# Fitting an antibody to a helical site on a DUF721 protein

How does an antibody grip a surface that is both greasy and charged? Our site, on a DUF721 domain-containing protein from Schleiferiaceae, is mostly helical and mixes aliphatic and aromatic side chains with lysines and glutamates. A binder must cover the nonpolar parts while leaving polar groups either partnered or in water.

Target sequence: MKRKNELSLGEVLQLLKKKYGWGDKMMEVAAKNAWYRILGPVAQNHTINISYERQTLTIHLNSSVLREELWMYKEKLIKAINEEIGQEEIVVKNIVLL

Starting antibody Fv: VH: EVQLVQSGAEVKKPGESLKISCKASGYTSEYDLIGWVRQMPGKGLEWMGIIDPDDSDTRYSPSFQGQVTISADKSISTAYLQWSSLKASDTAMYYCARKNIFGRYFEYWGQGTLVTVSS VL: DIQMTQSPSSLSASVGDRVTITCQASQDIDIYLNWYQQKPGKAPKLLIYDASSLQTGVPSRFSGSGSGTDFTLTISSLQPEDIATYYCQQLDLRWPATFGQGTKVEIK

Predicted complex (target, then binder):
């Protein structure tokens, strides 16, 4: 949605980072949002539980097919998530697929 | 935004070699795979194989394993389909298509390359 | 390989008719079934992905349903520009993907 004077998500995150620094909660929200944006309907339908701690995103999936596919592309998934978040700093270093 | 532009139609004789190309306009993503599809005259669509241009990891459908070579040059955003020795039965339309590695569908398609192999 | 069987192989319908095309997989493929439209002389175009998700820019008269082994593409009100061959395609876990044999739709 585009309005005059409206900040993008990236602009808002930069302002918050500049003012307060990134805390664990902000990193958690960004990582979870990136997961859903990248995978779309597949993530919506198959994510049972998702959590974030110490730069590790843990995703519990209800599809063994999806889990196996994403395991094969784990390193690219990590990279795609960090690119979607758009920070210079790495937010996700590891992904655990359950 | 993304276009897949394939090389032009080819008329060949049996036994000749051929390499056709599929160039992605604006293609620079390490998250994109390129697949090749054959459509014989009056027939349906058949997947031939798929390549990750980033590391050249290539997978073939069983009936095409050893029959063609799929390759890529990521520096020019181009994938290739190659025959060392064409047969008349290779006469078909060939399409390339692009898939994001995290999706299970092919969103963008090239315009097709008609290959005619006749004596 | 997973075999995909489409029905019917061809059909004729009038403008405004509801058209239904079915696709059956030889084994459970969850929701990983796509539908493509190929107009005469043109490249295939993605219509529906993951059984029921409508691709951007595709008219809302197209819809998909199903899971497991049985899937359906529906055109709620057939239009002249919908003359095409429709293909289902699975990509369950890993290569190879496979197409159904196609369903030719004509206006009559």
């Amino acid at each position: 949605m585009k309005r005059k004077n409206e900040l993008s998500l990236g602009e808002v995150l930069q302002l918050l980072k500049k003012k307060y620094g990134w805390g664990d909660k902000m990193m958690e929200v960004a990582a979870k949002n990136a997961w859903y944006r990248i995978l779309g309907p597949v993530a919506q339908n198959h994510t049972i539980n998702i959590s974030y701690e110490r730069q590790t995103l843990t995703i519990h999936l209800n599809s063994s097919v999806l889990r196996e596919e994403l395991w094969m592309y784990k390193e690219k998934l990590i990279k795609a998530i960090n690119e979607e978040i758009g920070q210079e700093e790495i937010v996700v270093k590891n992904i655990v697929l359950l | 935004e993304v276009q897949l532009v394939q090389s032009g139609a080819e008329v060949k004789k049996p036994g000749e070699s051929l390499k056709i190309s599929c160039k992605a306009s604006g293609y620079t993503s390490e998250y994109d795979l390129i697949g090749w599809v054959r459509q014989m005259p009056g027939k349906g669509l058949e997947w031939m194989g798929i390549i990750d241009p980033d590391d050249s990891d290539t997978r073939y459908s069983p009936s095409f394993q050893g029959q063609v070579t799929i390759s890529a040059d990521k520096s020019i955003s181009t994938a290739y389909l190659q025959w060392s020795s064409l047969k008349a039965s290779d006469t078909a339309m060939y399409y390339c298509a692009r898939k994001n590695i995290f999706g299970r569908y092919f969103e963008y398609w090239g315009q097709g390359t008609l290959v005619t192999v006749s004596s | 390989d997973i075999q995909m069987t489409q029905s019917p192989s061809s059909l004729s319908a009038s403008v405004g008719d509801r058209v239904t095309i079915t696709c059956q997989a030889s084994q459970d493929i969850d929701i990983y079934l796509n539908w493509y439209q190929q107009k005469p002389g043109k490249a295939p175009k993605l219509l529906i992905y993951d059984a029921s998700s409508l691709q951007t820019g595709v008219p809302s008269r197209f819809s998909g349903s199903g899971s497991g082994t049985d899937f359906t593409l529906t055109i709620s009100s057939l239009q002249p520009e919908d003359i095409a061959t429709y293909y289902c395609q699975q990509l369950d876990l890993r290569w190879p993907a496979t197409f159904g044999q196609g369903t030719k739709v004509e206006i009559k």

All structures and binding changes here are computed, not measured. H: and L: mark the antibody's heavy and light chains, each numbered sequentially; unprefixed residues belong to the target. Each mutant is compared with the parent sequence, the best design so far.

## Mutant 1: H:I101->Y

Problem: How would you rate H:I101->Y, in CDR-H3, as a change to binding?

Solution: Very harmful, the prediction says. The isoleucine rests against Y73 and K76, whereas the mutant cannot be placed reliably on the target. Tyrosine may be too bulky here.

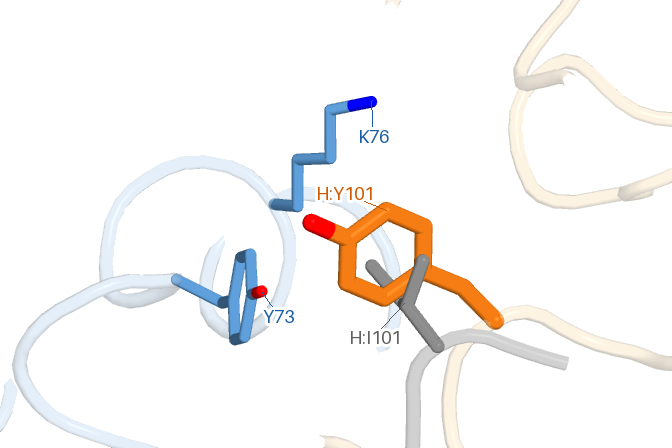
H:I101->Y beside Y73 and K76, with the old side chain gray, the new one orange and target residues blue. Throughout, dashed lines are the polar contacts of just the one model drawn; the discussion ignores those that don't recur across predictions.

## Mutant 2: H:I101->L

Problem: Gain, loss or no change from H:I101->L?

Solution: Essentially no predicted change. Leucine keeps both contacts, and L:Y32 now meets V42. Either branching pattern seems to fit at this size. The parent sequence stays.

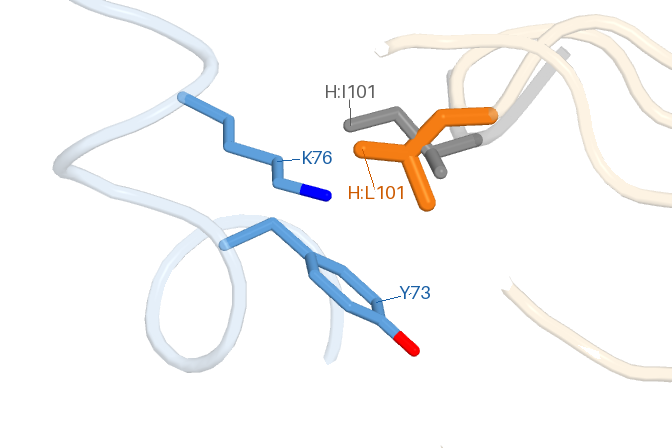
H:I101->L with Y73 and K76.

## Mutant 3: H:F102->Y

Problem: Characterise the effect of H:F102->Y, in CDR-H3.

Solution: Strongly unfavourable: predicted binding suffers. Phenylalanine nestles among I38, L39, K76, L77 and A80, but the mutant has no dependable bound arrangement. This largely nonpolar pocket probably accommodates a hydroxyl poorly.

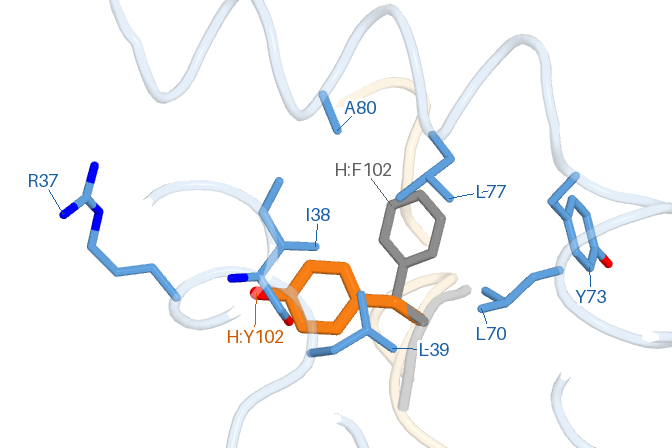
H:F102->Y overlaid on the parent's pose, among I38, L39, L70, L77 and A80.

## Mutant 4: L:R94->K

Problem: Is L:R94->K, in CDR-L3, a stronger binder than the parent sequence?

Solution: No, it is predicted to be about equivalent. Arginine only grazes E68 and lysine finds no lasting partner, so little seems at stake. We keep arginine.

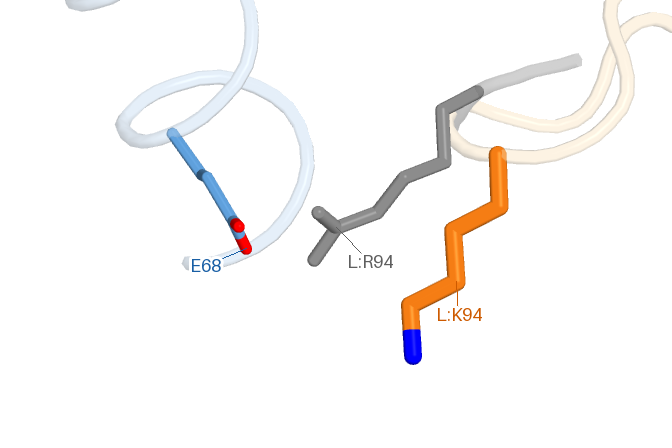
L:R94->K near E68.

## Mutant 5: L:L93->Y

Problem: Rate L:L93->Y, in CDR-L3.

Solution: Most likely neutral, by prediction. Leucine lies against V65 and E68; tyrosine covers V65, L66 and E69. L:D50 gains contact with P41, but H:R104 loses its salt bridge to E69. These changes may cancel, and leucine stays.

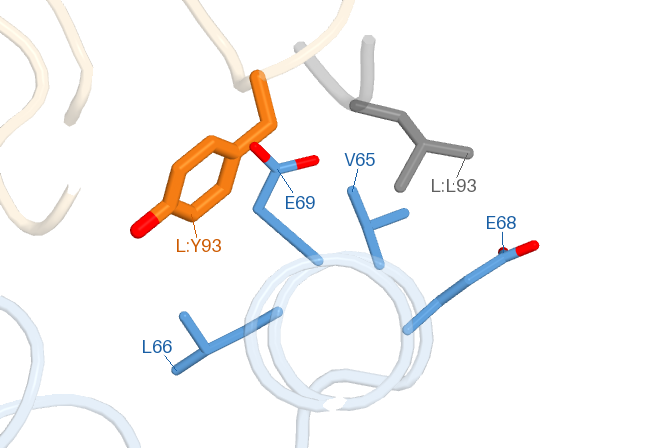
L:L93->Y with V65, L66, E68 and E69.

## Mutant 6: H:F102->L

Problem: Does H:F102->L bring gain, loss or no change?

Solution: A large predicted loss. The parent's ring sits in the pocket around I38, L39 and L77, while the leucine mutant's placement is uncertain. Being nonpolar is apparently not enough: the pocket seems to need phenylalanine's size and flat shape.

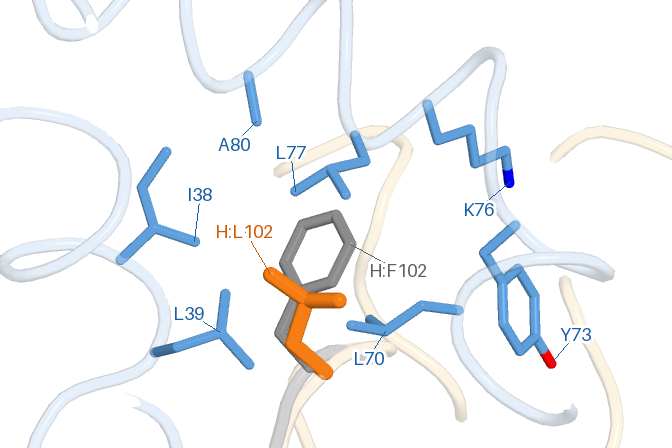
H:F102->L overlaid on the parent's pose, among I38, L39, L70, L77 and A80.

## Mutant 7: H:G103->K

Problem: What does H:G103->K, in CDR-H3, do to binding?

Solution: It is strongly favourable: predicted binding improves greatly. Glycine merely brushes E69, whereas lysine hydrogen-bonds to the backbone of I38, and L:Y32 gains contact with V42. Carbonyls near a helix end often lack partners, which may explain why a long, positive donor suits this spot. This mutant becomes the parent sequence.

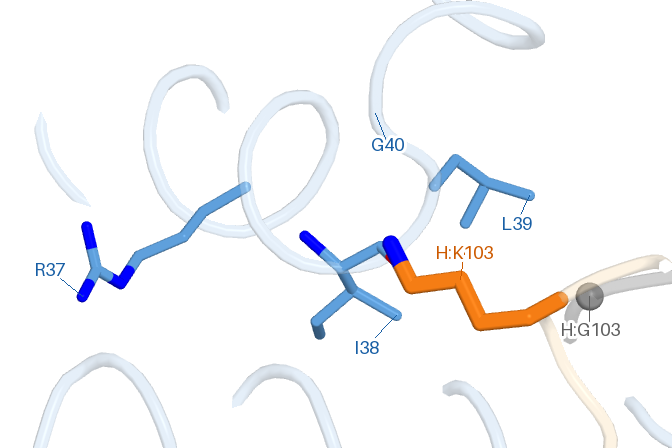
H:G103->K with R37, I38, L39 and G40.

## Mutant 8: L:D30->I

Problem: Does L:D30->I, in CDR-L1, bind more strongly than the parent sequence?

Solution: Yes, stronger in the model. Aspartate hydrogen-bonds to H46, while isoleucine only skims N45 and H46, so the direct contacts do not explain the gain.

The benefit may come from resettling nearby. L:I31 replaces L:Y49 against P41, L:L93 reaches H46, and H:D54 leans on K76 as H:F102 leaves it. We carry the mutation forward.

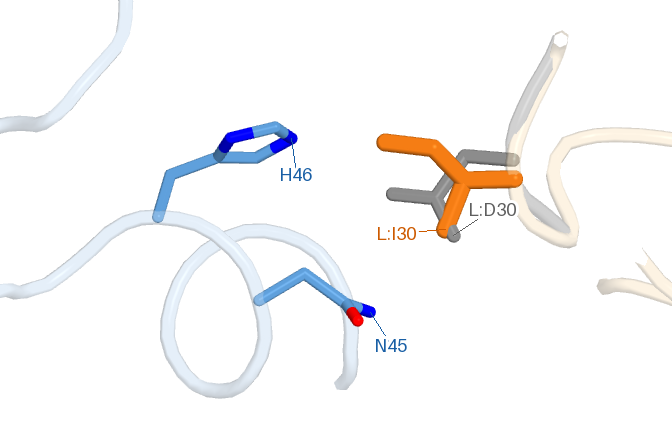
L:D30->I near N45 and H46, with the parent overlaid on the mutant's pose.

## Mutant 9: L:R94->G

Problem: How would you rate L:R94->G?

Solution: Probably neutral, according to the prediction. In this parent, arginine lies against V65. Glycine hardly reaches it, and H:F102 loses contact with A80. Neither loss appears costly, and the parent sequence stays.

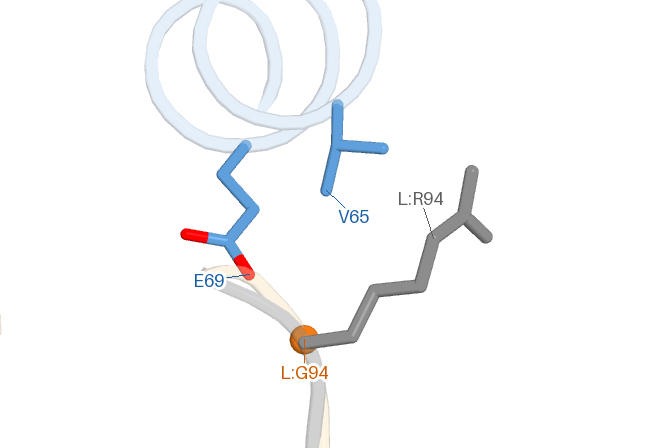
L:R94->G with V65 and E69.

## Mutant 10: L:R94->F

Problem: Gain, loss or no change from L:R94->F?

Solution: A predicted loss. Where arginine meets V65, phenylalanine lies against E69 and Y73. H:F102 trades A80 for K76, and L:L93 trades H46 for E69. Since glycine is tolerated, the missing charge is an unlikely cause; the ring more plausibly crowds E69 and shifts the interface. Arginine stays.

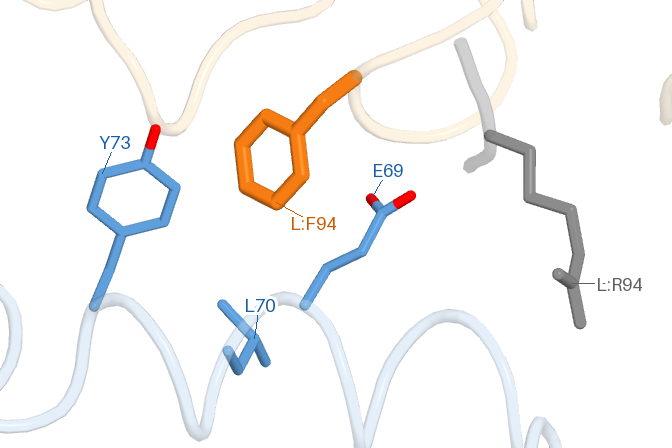
L:R94->F with E69, L70 and Y73, the parent overlaid on the mutant's pose.

## Mutant 11: H:R59->I

Problem: Characterise the effect of H:R59->I, in CDR-H2.

Solution: Unfavourable: binding is expected to suffer. Arginine forms a salt bridge with E69, whereas the shorter, uncharged isoleucine holds no stable contact. L:R94 also leaves V65. Reach and positive charge both seem useful here, so we keep arginine.

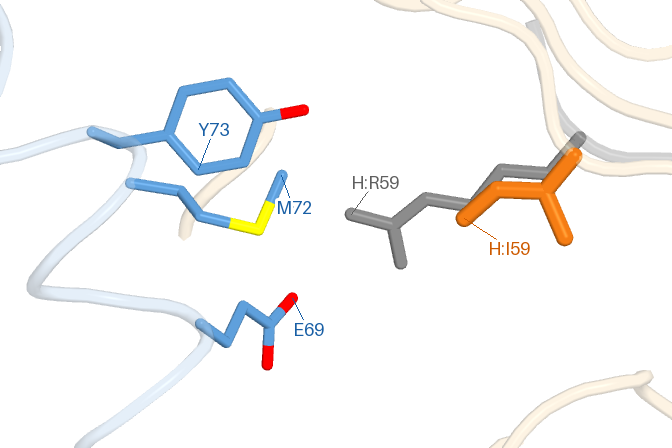
H:R59->I with E69, M72 and Y73.

## Mutant 12: H:R104->M

Problem: Is H:R104->M, in CDR-H3, a stronger binder than the parent sequence?

Solution: Yes, it is predicted to be stronger. In this parent, arginine lies against V42 and lacks its earlier salt bridge to E69. Methionine makes only glancing contact with V42, and L:I31 leaves P41. Added packing therefore cannot explain the gain; removing an unpaired charge beside a nonpolar residue might. This becomes the parent sequence.

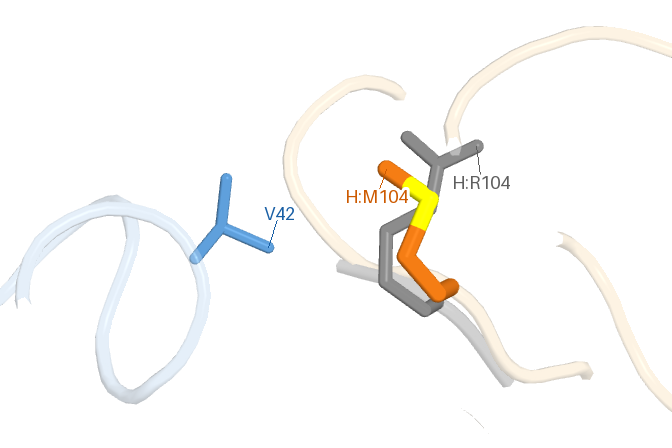
H:R104->M beside V42.

## Mutant 13: H:E30->K

Problem: Rate H:E30->K, in CDR-H1.

Solution: Most likely very harmful, as computed. Glutamate sits near the like-charged E83, but it also lies along K79, forms a salt bridge with it and makes a backbone hydrogen bond to K76. Lysine gives all this up for a salt bridge to E83. The two target lysines seem to matter more, and glutamate stays.

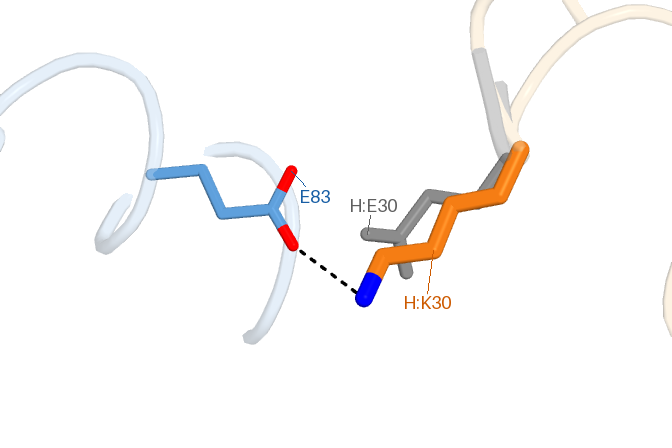
H:E30->K near E83, with the parent overlaid on the mutant's pose.

## Mutant 14: L:Y32->F

Problem: Should we expect gain, loss or no change from L:Y32->F, in CDR-L1?

Solution: A large loss is predicted. Tyrosine covers V42 and H46 and hydrogen-bonds to the histidine. Phenylalanine lies against P41 and V42 and loses H46, while H:R59 picks up M72. The hydroxyl probably anchors the ring, so we keep tyrosine.

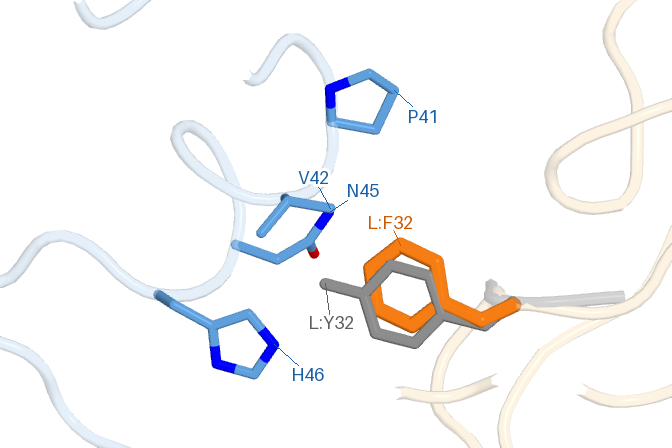
L:Y32->F with P41, V42, N45 and H46.

## Mutant 15: H:F102->Y

Problem: What is the effect of H:F102->Y in the present parent sequence?

Solution: Strongly unfavourable again: predicted binding falls sharply. Phenylalanine contacts I38, L39, L70, L77 and A80. Tyrosine keeps all but A80 and hydrogen-bonds to the backbone of L77. That bond apparently cannot repay the cost of fitting a hydroxyl into the pocket, and phenylalanine stays.

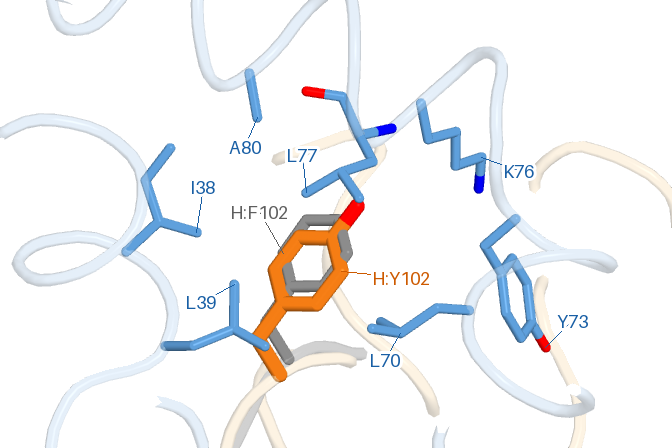
H:F102->Y among I38, L39, L70, L77 and A80.

## What this target wants

The best design carries H:G103->K/L:D30->I/H:R104->M. It has a confidently modelled interface and is predicted to bind far better than the starting antibody.

Its sequence: VH: EVQLVQSGAEVKKPGESLKISCKASGYTSEYDLIGWVRQMPGKGLEWMGIIDPDDSDTRYSPSFQGQVTISADKSISTAYLQWSSLKASDTAMYYCARKNIFKMYFEYWGQGTLVTVSS VL: DIQMTQSPSSLSASVGDRVTITCQASQDIIIYLNWYQQKPGKAPKLLIYDASSLQTGVPSRFSGSGSGTDFTLTISSLQPEDIATYYCQQLDLRWPATFGQGTKVEIK

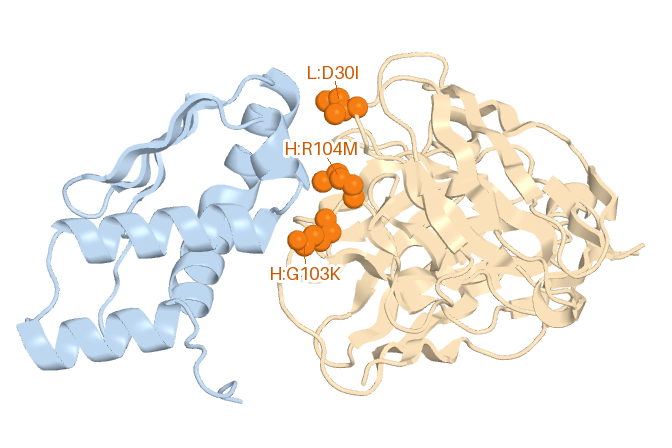
The whole complex, with the target pale blue, the antibody pale orange and the mutated side chains as orange spheres.

At the centre, the predictions favor phenylalanine at H:102, filling the pocket of I38, L39, L70, L77 and A80. Beside it they favor isoleucine or leucine at H:101, against Y73 and K76, and lysine at H:103, reaching the I38 backbone.

Around this core they favor matched polar partners: an acid at H:30 for K79, arginine at H:59 for E69, and tyrosine at L:32 for H46. H:D52 and H:D54 pair with K76, and H:Y31 hydrogen-bonds to A80 and E83, though these three positions are untested.

At L:30 and H:104, nonpolar side chains fare better than the original charged ones, despite making little contact. L:93 and L:94 are more forgiving: although L:R94 pairs with E68 and E69 in the best design, lysine and glycine are tolerated in earlier parents.

The predictions argue against tyrosine at H:101, tyrosine or leucine at H:102, and phenylalanine at L:94. They also discourage reversing the charge at H:30, removing it at H:59, or dropping the hydroxyl at L:32.